Substitutions in a minibinder against a bacterial Hsp90 activator homologue domain

This site asks a binder to cover aromatic and aliphatic side chains and glycine-containing loops while accommodating the aspartates, glutamates and lysines among them. Nonpolar surface benefits from burial, whereas a charge stripped of water needs a partner. The target is a bacterial Activator of Hsp90 ATPase homologue 1/2-like C-terminal domain-containing protein. Every structure and binding outcome described here is computed rather than measured.

The target sequence is: MIKKEYHIFAPQTKVWDTLTNPKTIEAWGAVPAKMTDKKDFKFSLWGGSIHGTNLEVIPEKKLVREWYSDDDPETATKVTFTLTHKEGCTTLKLTHSGASSRNFDSIDKGWDDYYLGEIKKLLEKSN

The starting minibinder, 89 residues long, is: SSNEIKLDRDGYETAVRNLGRSALSRLRRRGEGAEAERDLERLVDILLGVARGEVSKEEAARALEEFVEKYPFLAKLVDALAQVVESLQ

The two are predicted to dock like this:
Amino acid sequence: MIKKEYHIFAPQTKVWDTLTNPKTIEAWGAVPAKMTDKKDFKFSLWGGSIHGTNLEVIPEKKLVREWYSDDDPETATKVTFTLTHKEGCTTLKLTHSGASSRNFDSIDKGWDDYYLGEIKKLLEKSN
Amino acid sequence: SSNEIKLDRDGYETAVRNLGRSALSRLRRRGEGAEAERDLERLVDILLGVARGEVSKEEAARALEEFVEKYPFLAKLVDALAQVVESLQ
Repeated sequence: MIKKEYHIFAPQTKVWDTLTNPKTIEAWGAVPAKMTDKKDFKFSLWGGSIHGTNLEVIPEKKLVREWYSDDDPETATKVTFTLTHKEGCTTLKLTHSGASSRNFDSIDKGWDDYYLGEIKKLLEKSN
Repeated sequence: SSNEIKLDRDGYETAVRNLGRSALSRLRRRGEGAEAERDLERLVDILLGVARGEVSKEEAARALEEFVEKYPFLAKLVDALAQVVESLQ
């Protein structure tokens, strides 16, 4: 299981926006994106290279997604984002379960290099 | 357009490489073979050249059109790459 914890100096609403608003998602680099904050929405990132379904949405607090990569298109995985906020800092926690052992290292690194790291950079650059 | 969100070079290259890996996986699943993989490698190199100022967006668009003519089953992915090219600052 992959686990990440990011401390982002930004409001919780702004961090939530980077996970759910396609314009903001495209701003940190996942172009093209189709996304909403609605349960059961079938999303795509990078034109479907990453795709899946919103399974659970608690606004600004929790997002659970069924998650597929074109690198391993038959393997349904699960990604959970949770947000908490204290004194100007949002803690974003991620878990990603069900990834194959073959792809574990590339997925783990990709979360930092292409996803969470880019979100943090976007939000803290405009601070 | 001036109203659109634009990618910087790092975001552009990330998008091109992610979509390129997705295209490669799809080629391999179809059993396309080495020629298709070389065609994809050349396409990715052309698209990365846009960020370096070595290739125009118009040249990239033509390369994308030629690629999709050979591999029409990748049309949606090629459309995504075209959108990435238009998003570059």

In the starting model, binder loop residues Ile5 and Leu7 rest against target Lys23, Ala27 and Val31. The binder's first helix runs past target Tyr114 and Trp46 to the acidic loop bearing Asp70 and Asp71, while its fourth helix covers target Val31 and Pro32. Each variant is made from, and compared with, the best design so far, the incumbent.

In silico, Ser87Tyr should leave affinity about where it is. The serine, on the binder's fourth helix, only grazes target Val31, whereas the tyrosine lies against it, and binder Arg21 picks up a salt bridge to target Asp71. These additions bring no clear advantage, so the starting design remains the incumbent.

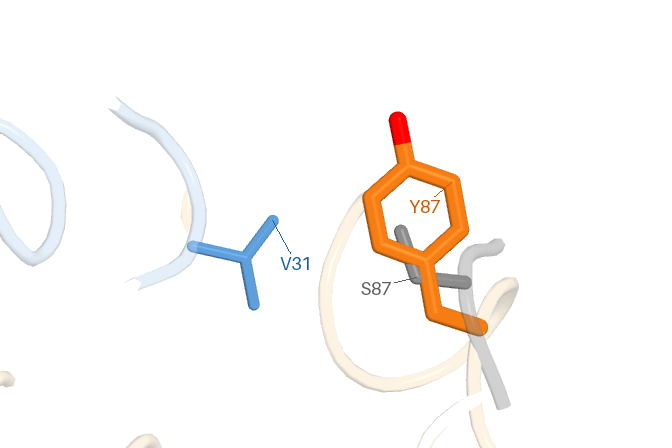
Ser87Tyr beside target Val31, with the old side chain gray, the new one orange and the target's residues blue. The close-ups each come from a single predicted structure, whose polar contacts are dashed; the description keeps to bonds found in a majority of the models.

After Gly11Ala, the binder is predicted to bind more tightly. The glycine, in the first helix, brushes target Gly29, and the alanine has no consistent target partner. The bridge from binder Arg21 to target Asp71 appears again, but it also accompanies the neutral Ser87Tyr. A more plausible explanation is that alanine steadies the helix, since glycine pays more entropy to become helical. Ala11 is carried forward.

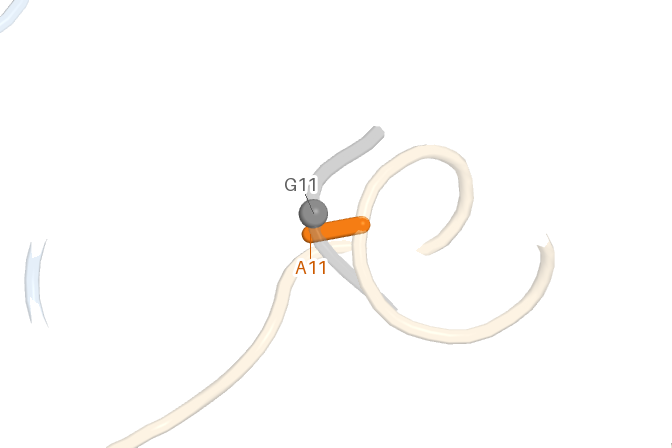
Gly11Ala, with no target residue near enough to be drawn.

With Arg21His, the binder may well hold the target just as before, according to the prediction. This first-helix arginine pairs with target Asp71, which the shorter, mostly neutral histidine scarcely reaches. The salt bridge therefore seems dispensable, as ion pairs competing with water often are. The incumbent keeps Arg21.

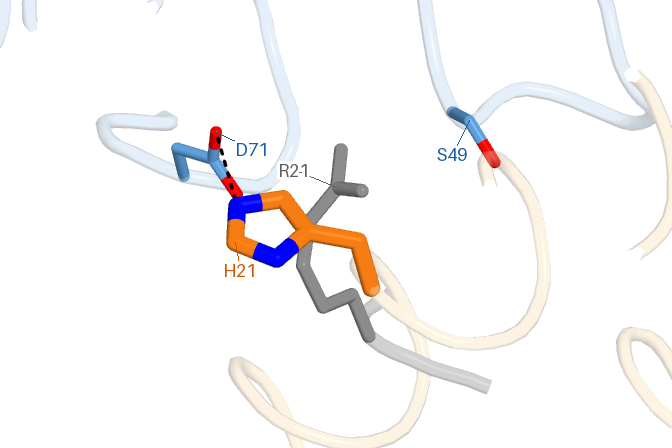
Arg21His with target Ser49 and Asp71.

Leu7Pro leaves a predicted weaker binder. The leucine extends from the binder's loop onto target Val31, but the proline variant cannot be placed reliably on the target. Proline has less nonpolar reach and restricts the backbone, and either could account for the loss. Leu7 stays.

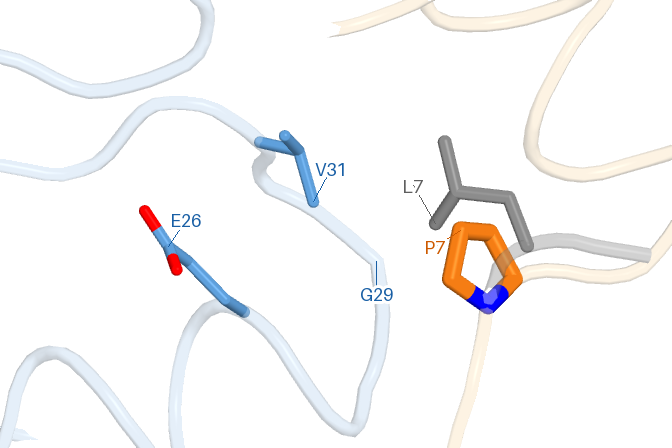
Leu7Pro, laid onto the earlier design's pose, with target Glu26, Gly29 and Val31.

The sequence containing Val84Met is predicted to bind more loosely. Both side chains meet target Val31 from the fourth helix, and binder Arg29 even adds a hydrogen bond to the backbone of target Asp71, so the contacts do not explain the decline. A compact valine may simply fit better than a long, flexible methionine. The substitution is dropped.

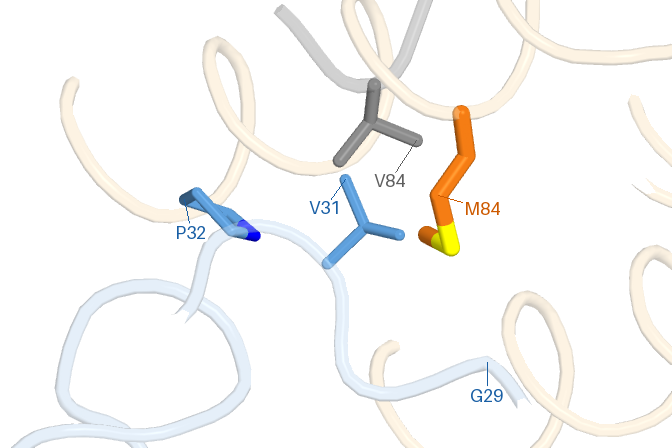
Val84Met with target Gly29, Val31 and Pro32.

The computed effect of Arg29Glu/Ala80Ile is a large reduction in binding. In the incumbent, Arg29 on the first helix hydrogen-bonds to the backbone of target Asp70 and leans on target Pro73, while Ala80 on the fourth sits against target Pro32. The variant has no dependable docking geometry. Glutamate could be repelled by the acidic loop and isoleucine could crowd the proline, but their shares cannot be separated. Neither is kept.

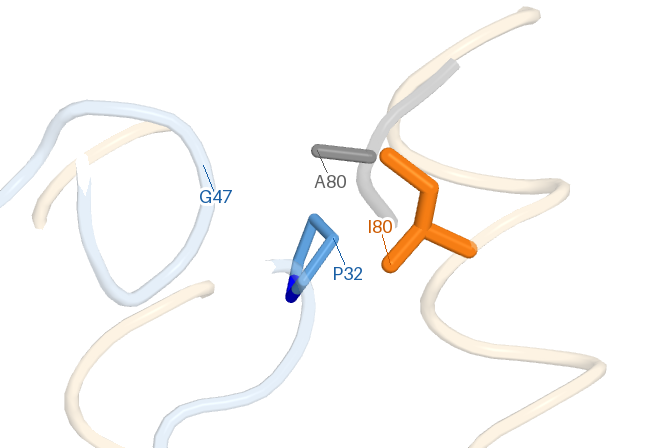
Ala80Ile with target Pro32 and Gly47.

In silico, Ala80Met should lower affinity. Alanine meets target Pro32 with only a methyl group, and with methionine the binder's placement becomes uncertain. This single substitution suggests that there is little spare room here, although it does not establish what isoleucine does in the preceding pair. Ala80 remains.

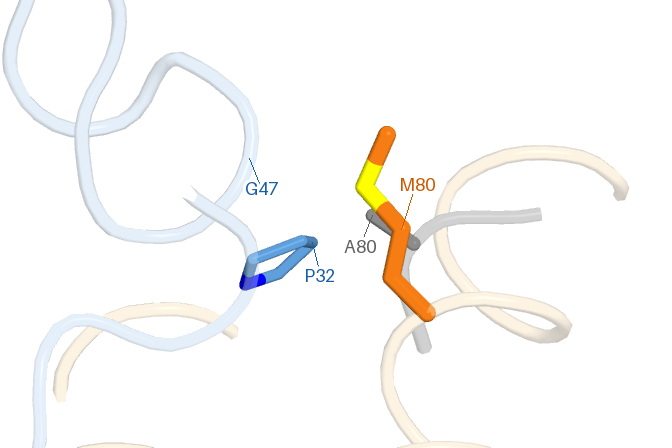
Ala80Met with target Pro32 and Gly47.

After Arg21Tyr, the binder is expected to bind much as before. The salt bridge to target Asp71 gives way to a ring that contacts target Ser106 and Tyr114 and hydrogen-bonds to the Ser106 backbone. The binder shifts, gaining contacts with target Gly29 and Asp71 while its Ser22 and Arg26 release target Asp70. Gains and losses appear to cancel, and the incumbent stands.

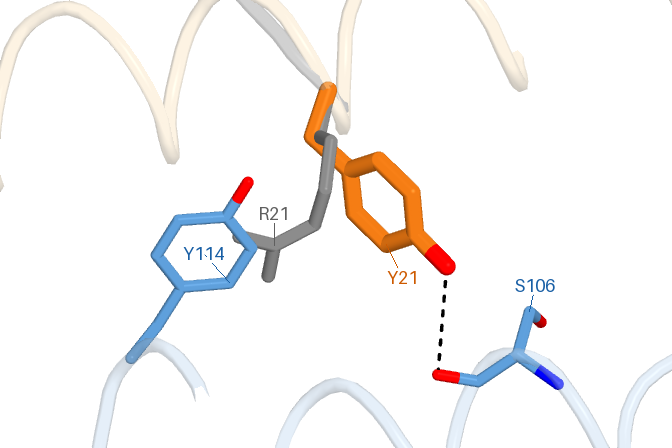
Arg21Tyr with target Ser106 and Tyr114, the old binder laid onto the new pose.

Thr14Ser makes for a far stronger binder in the prediction. On the first helix, threonine lies against target Tyr114, whereas serine lies against target Glu118. Binder Arg17 now meets that tyrosine, and binder Ala15 settles onto target Gly29. Removing the threonine's branching methyl group may let the helix seat more closely, so that a smaller residue improves its neighbours' packing. This variant becomes the incumbent.

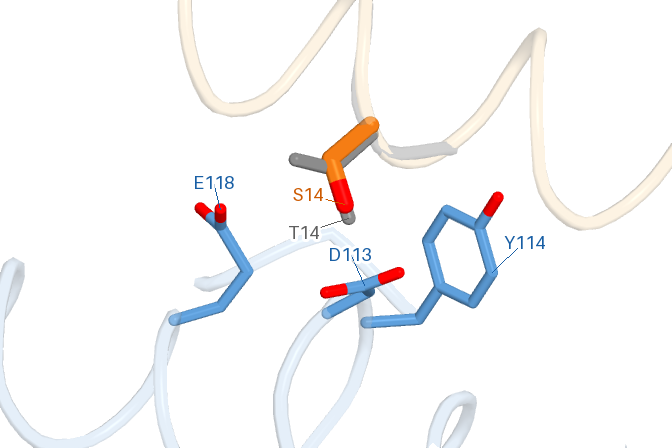
Thr14Ser with target Asp113, Tyr114 and Glu118, the old binder laid onto the new pose.

The sequence containing Arg29Pro is expected to bind more loosely. The incumbent's arginine engages target Asp70 through both a salt bridge and a hydrogen bond to its backbone, and also touches target Pro73. Proline sustains none of this and may distort the helix. A hydrogen bond gained between binder Ser25 and target Asp71 apparently cannot compensate, so Arg29 stays.

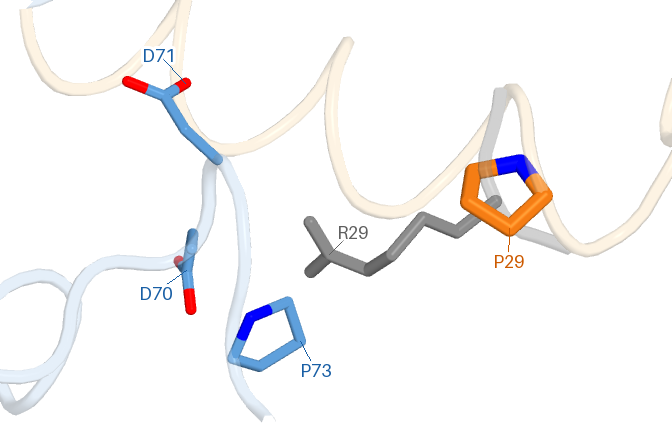
Arg29Pro with target Asp70, Asp71 and Pro73.

The modelled effect of Asp10Ser/Ser87Arg is improved binding. On the first helix, an aspartate at the fringe of target Glu118 becomes a serine that hydrogen-bonds to it, replacing a like charge with a donor. On the fourth, arginine reaches along target Val31, which serine only skims, and forms a salt bridge with target Glu26. Binder Ala11 also comes against target Trp28. Both substitutions suit their acidic neighbours, but neither is tested alone, and they pass together into the new incumbent.

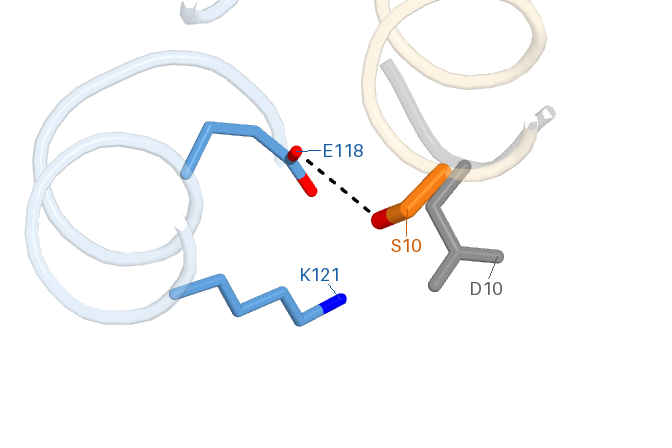
Asp10Ser with target Glu118 and Lys121.

In silico, Ala15Tyr/Arg87His should lower affinity sharply. Beforehand, Ala15 on the first helix fits against target Gly29, and Arg87 engages target Glu26 and Val31. Afterwards, no trustworthy arrangement of the complex emerges. A tyrosine may be too bulky so near the target's backbone, and histidine probably forfeits the salt bridge, though the pair leaves the cause open. Both are discarded.

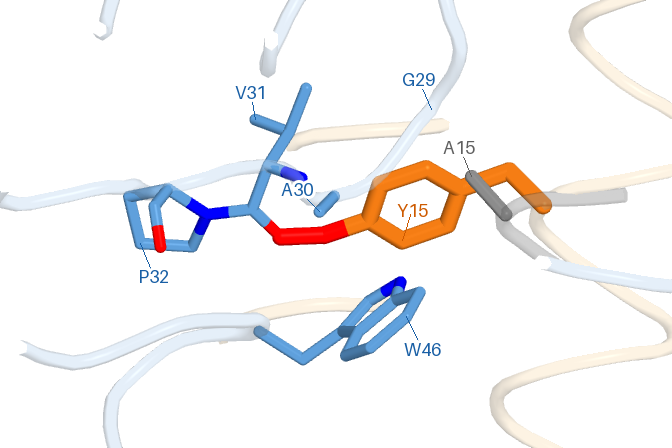
Ala15Tyr with target Gly29, Ala30, Val31, Pro32 and Trp46.

After Leu77Tyr, the binder is predicted to bind about as well as the incumbent. This fourth-helix leucine makes only glancing contact with target Trp46, Ser49 and Asp70. Tyrosine rests on Asp70 and hydrogen-bonds to it, and binder Lys76 adds a salt bridge there. However, binder Ser22 loses its hydrogen bonds to target Ser49 and Asp70, and binder Arg21 leaves target Tyr114. It looks like an even trade, and Leu77 is retained.

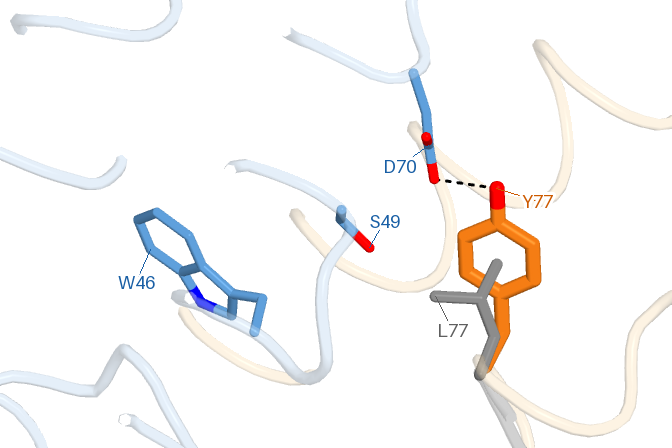
Leu77Tyr with target Trp46, Ser49 and Asp70.

With Ala11His, the modelled binder may well bind just as before. Alanine touches target Trp28, while histidine also reaches target Glu118 and Leu122, hydrogen-bonding to the glutamate and the tryptophan's backbone. In exchange, binder Ser10 loses its bond to that glutamate and binder Leu7 comes off target Val31. The position evidently accepts a larger residue without net benefit, so Ala11 stays.

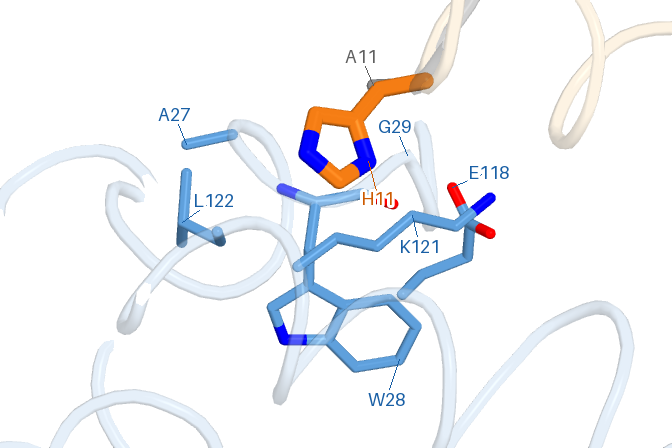
Ala11His among target residues including Trp28, Glu118 and Leu122.

Leu19Ser/Ser25His leaves a binder predicted to be far weaker. Both positions lie on the first helix. Leu19 covers target Trp46, which its replacement hardly reaches. Ser25 sits at the edge of target Asp70 and Asp71, whereas histidine, in a shifted pose, lies along the target helix from Ser106 to Tyr114 and hydrogen-bonds to Ser106 and Asp113. Binder Ala15 and Asn18 gain contacts, but Ile5 leaves target Lys23 and Ala27, and Leu7 also leaves Ala27. The new interactions seem a poor substitute for the lost nonpolar packing, whichever substitution drives the shift. The incumbent holds.

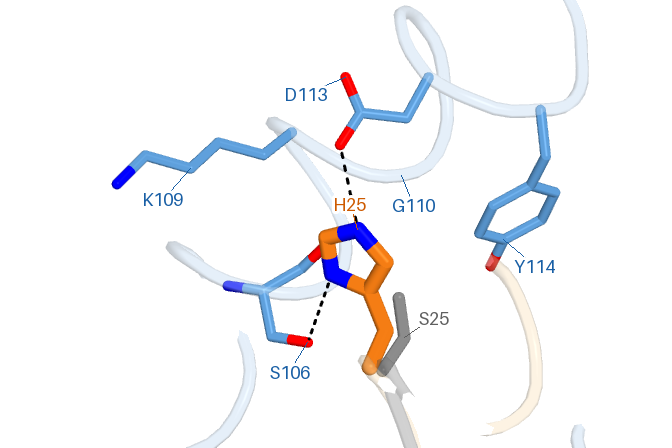
Ser25His with target Ser106, Lys109, Gly110, Asp113 and Tyr114, the old binder laid onto the new pose.

The sequence containing Leu19Arg/Val84Leu is computed to bind much more loosely. Arginine still lies on target Trp46 and adds a hydrogen bond to its backbone, and Leu84 preserves the contact with target Val31. Farther away, binder Ile5 and Leu7 lose target Ala27, and binder Ser10 loses its bond to target Glu118. A charge in a nonpolar spot, or extra bulk at either position, could unsettle the fit. Neither substitution is carried forward.

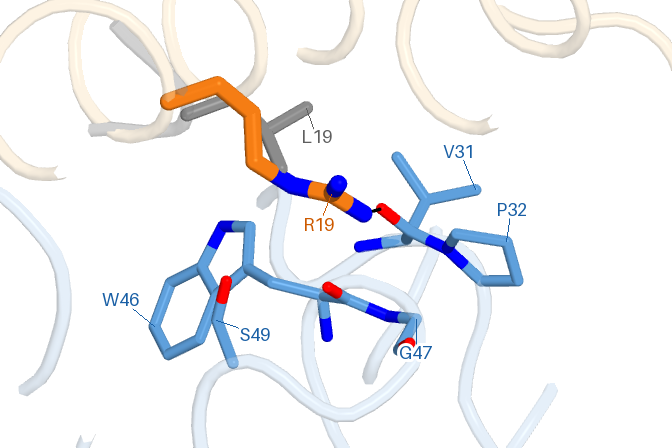
Leu19Arg with target Val31, Pro32, Trp46, Gly47 and Ser49.

The predicted effect of Ile5Glu/Ser22Tyr is reduced binding. In the binder's loop, packing against target Lys23 and Ala27 is exchanged for a salt bridge to the lysine. On the first helix, the serine's hydrogen bonds to target Ser49 and Asp70 give way to aromatic contact with target Trp46 and Tyr114. The binder moves, its Arg21 finding target Asp113 and Glu118, while its Leu7 loses target Ala27 and Val31 and its Ser10 loses the bond to Glu118. Locally sensible pairings can apparently cost more elsewhere than they return, and the pair is set aside.

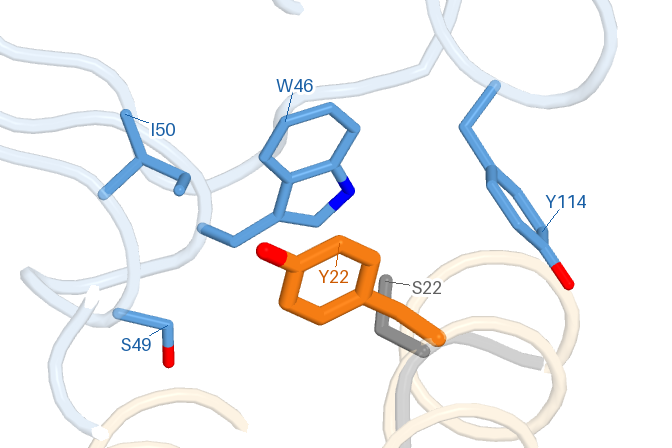
Ser22Tyr with target Trp46, Ser49, Ile50 and Tyr114, the old binder laid onto the new pose.

In silico, Arg87Tyr should not appreciably alter affinity. Tyrosine gives up the salt bridge to target Glu26 but stays against target Val31, and binder Ile5 gains contact with the glutamate. A positive charge thus seems optional here. That hints at a larger role for Asp10Ser and Ala15Tyr in their respective pairs, without isolating either. The incumbent keeps Arg87.

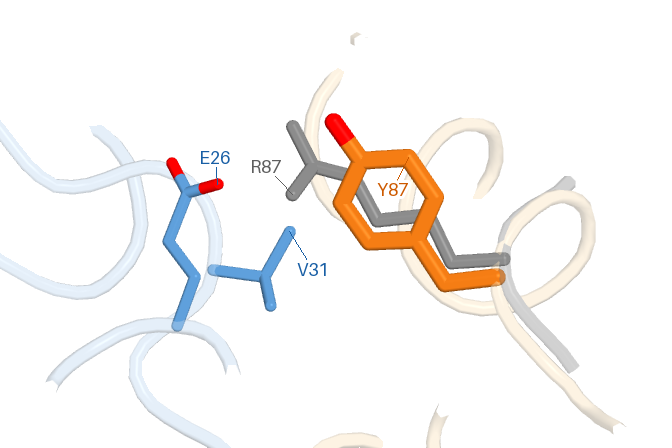
Arg87Tyr with target Glu26 and Val31.

The best design overall carries Asp10Ser/Gly11Ala/Thr14Ser/Ser87Arg. It is predicted to bind far better than the start, and its interface is modelled with confidence.

Its sequence is: SSNEIKLDRSAYESAVRNLGRSALSRLRRRGEGAEAERDLERLVDILLGVARGEVSKEEAARALEEFVEKYPFLAKLVDALAQVVERLQ

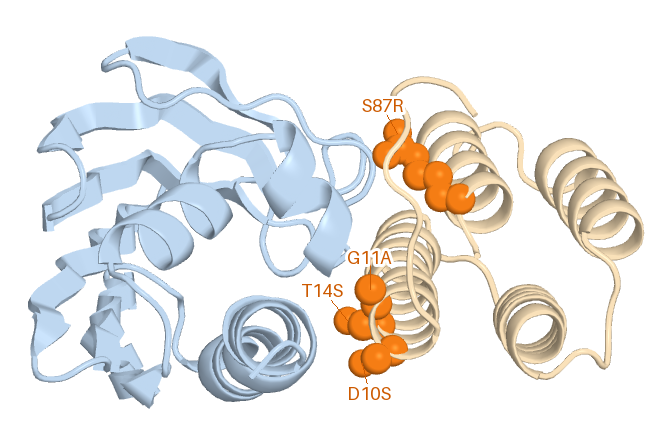
The final complex, with the target pale blue, the binder pale orange and the side chains that differ from the start as orange spheres.

The predictions favor a binder whose first helix carries most of the interface, with small residues where it approaches the target closely. These are Ser10 and Ser14 beside target Glu118, and Ala15 against target Gly29. Serine in place of threonine at position 14 is the clearest single gain, and position 11 prefers alanine to glycine while tolerating histidine. Farther along, the favored design covers target Trp46 and Tyr114 with binder Arg17, Asn18 and a nonpolar Leu19. It meets target Asp70 with a small hydroxyl at Ser22 and positive charges at Arg26 and Arg29.

On the flanks, the predictions favor aliphatic Ile5 and Leu7 against target Lys23, Ala27 and Val31, and compact Ala80 and Val84 near target Pro32 and Val31. Binder positions 21, 77 and 87 allow some latitude. The models argue against proline at binder position 7 or 29 and methionine at 80 or 84. Less certainly, because the evidence comes from pairs, they disfavor bulk at 15, 22 or 25, acids at 5 or 29, and polar replacements for Leu19. An added contact is best judged by what it is predicted to displace across the rest of the interface.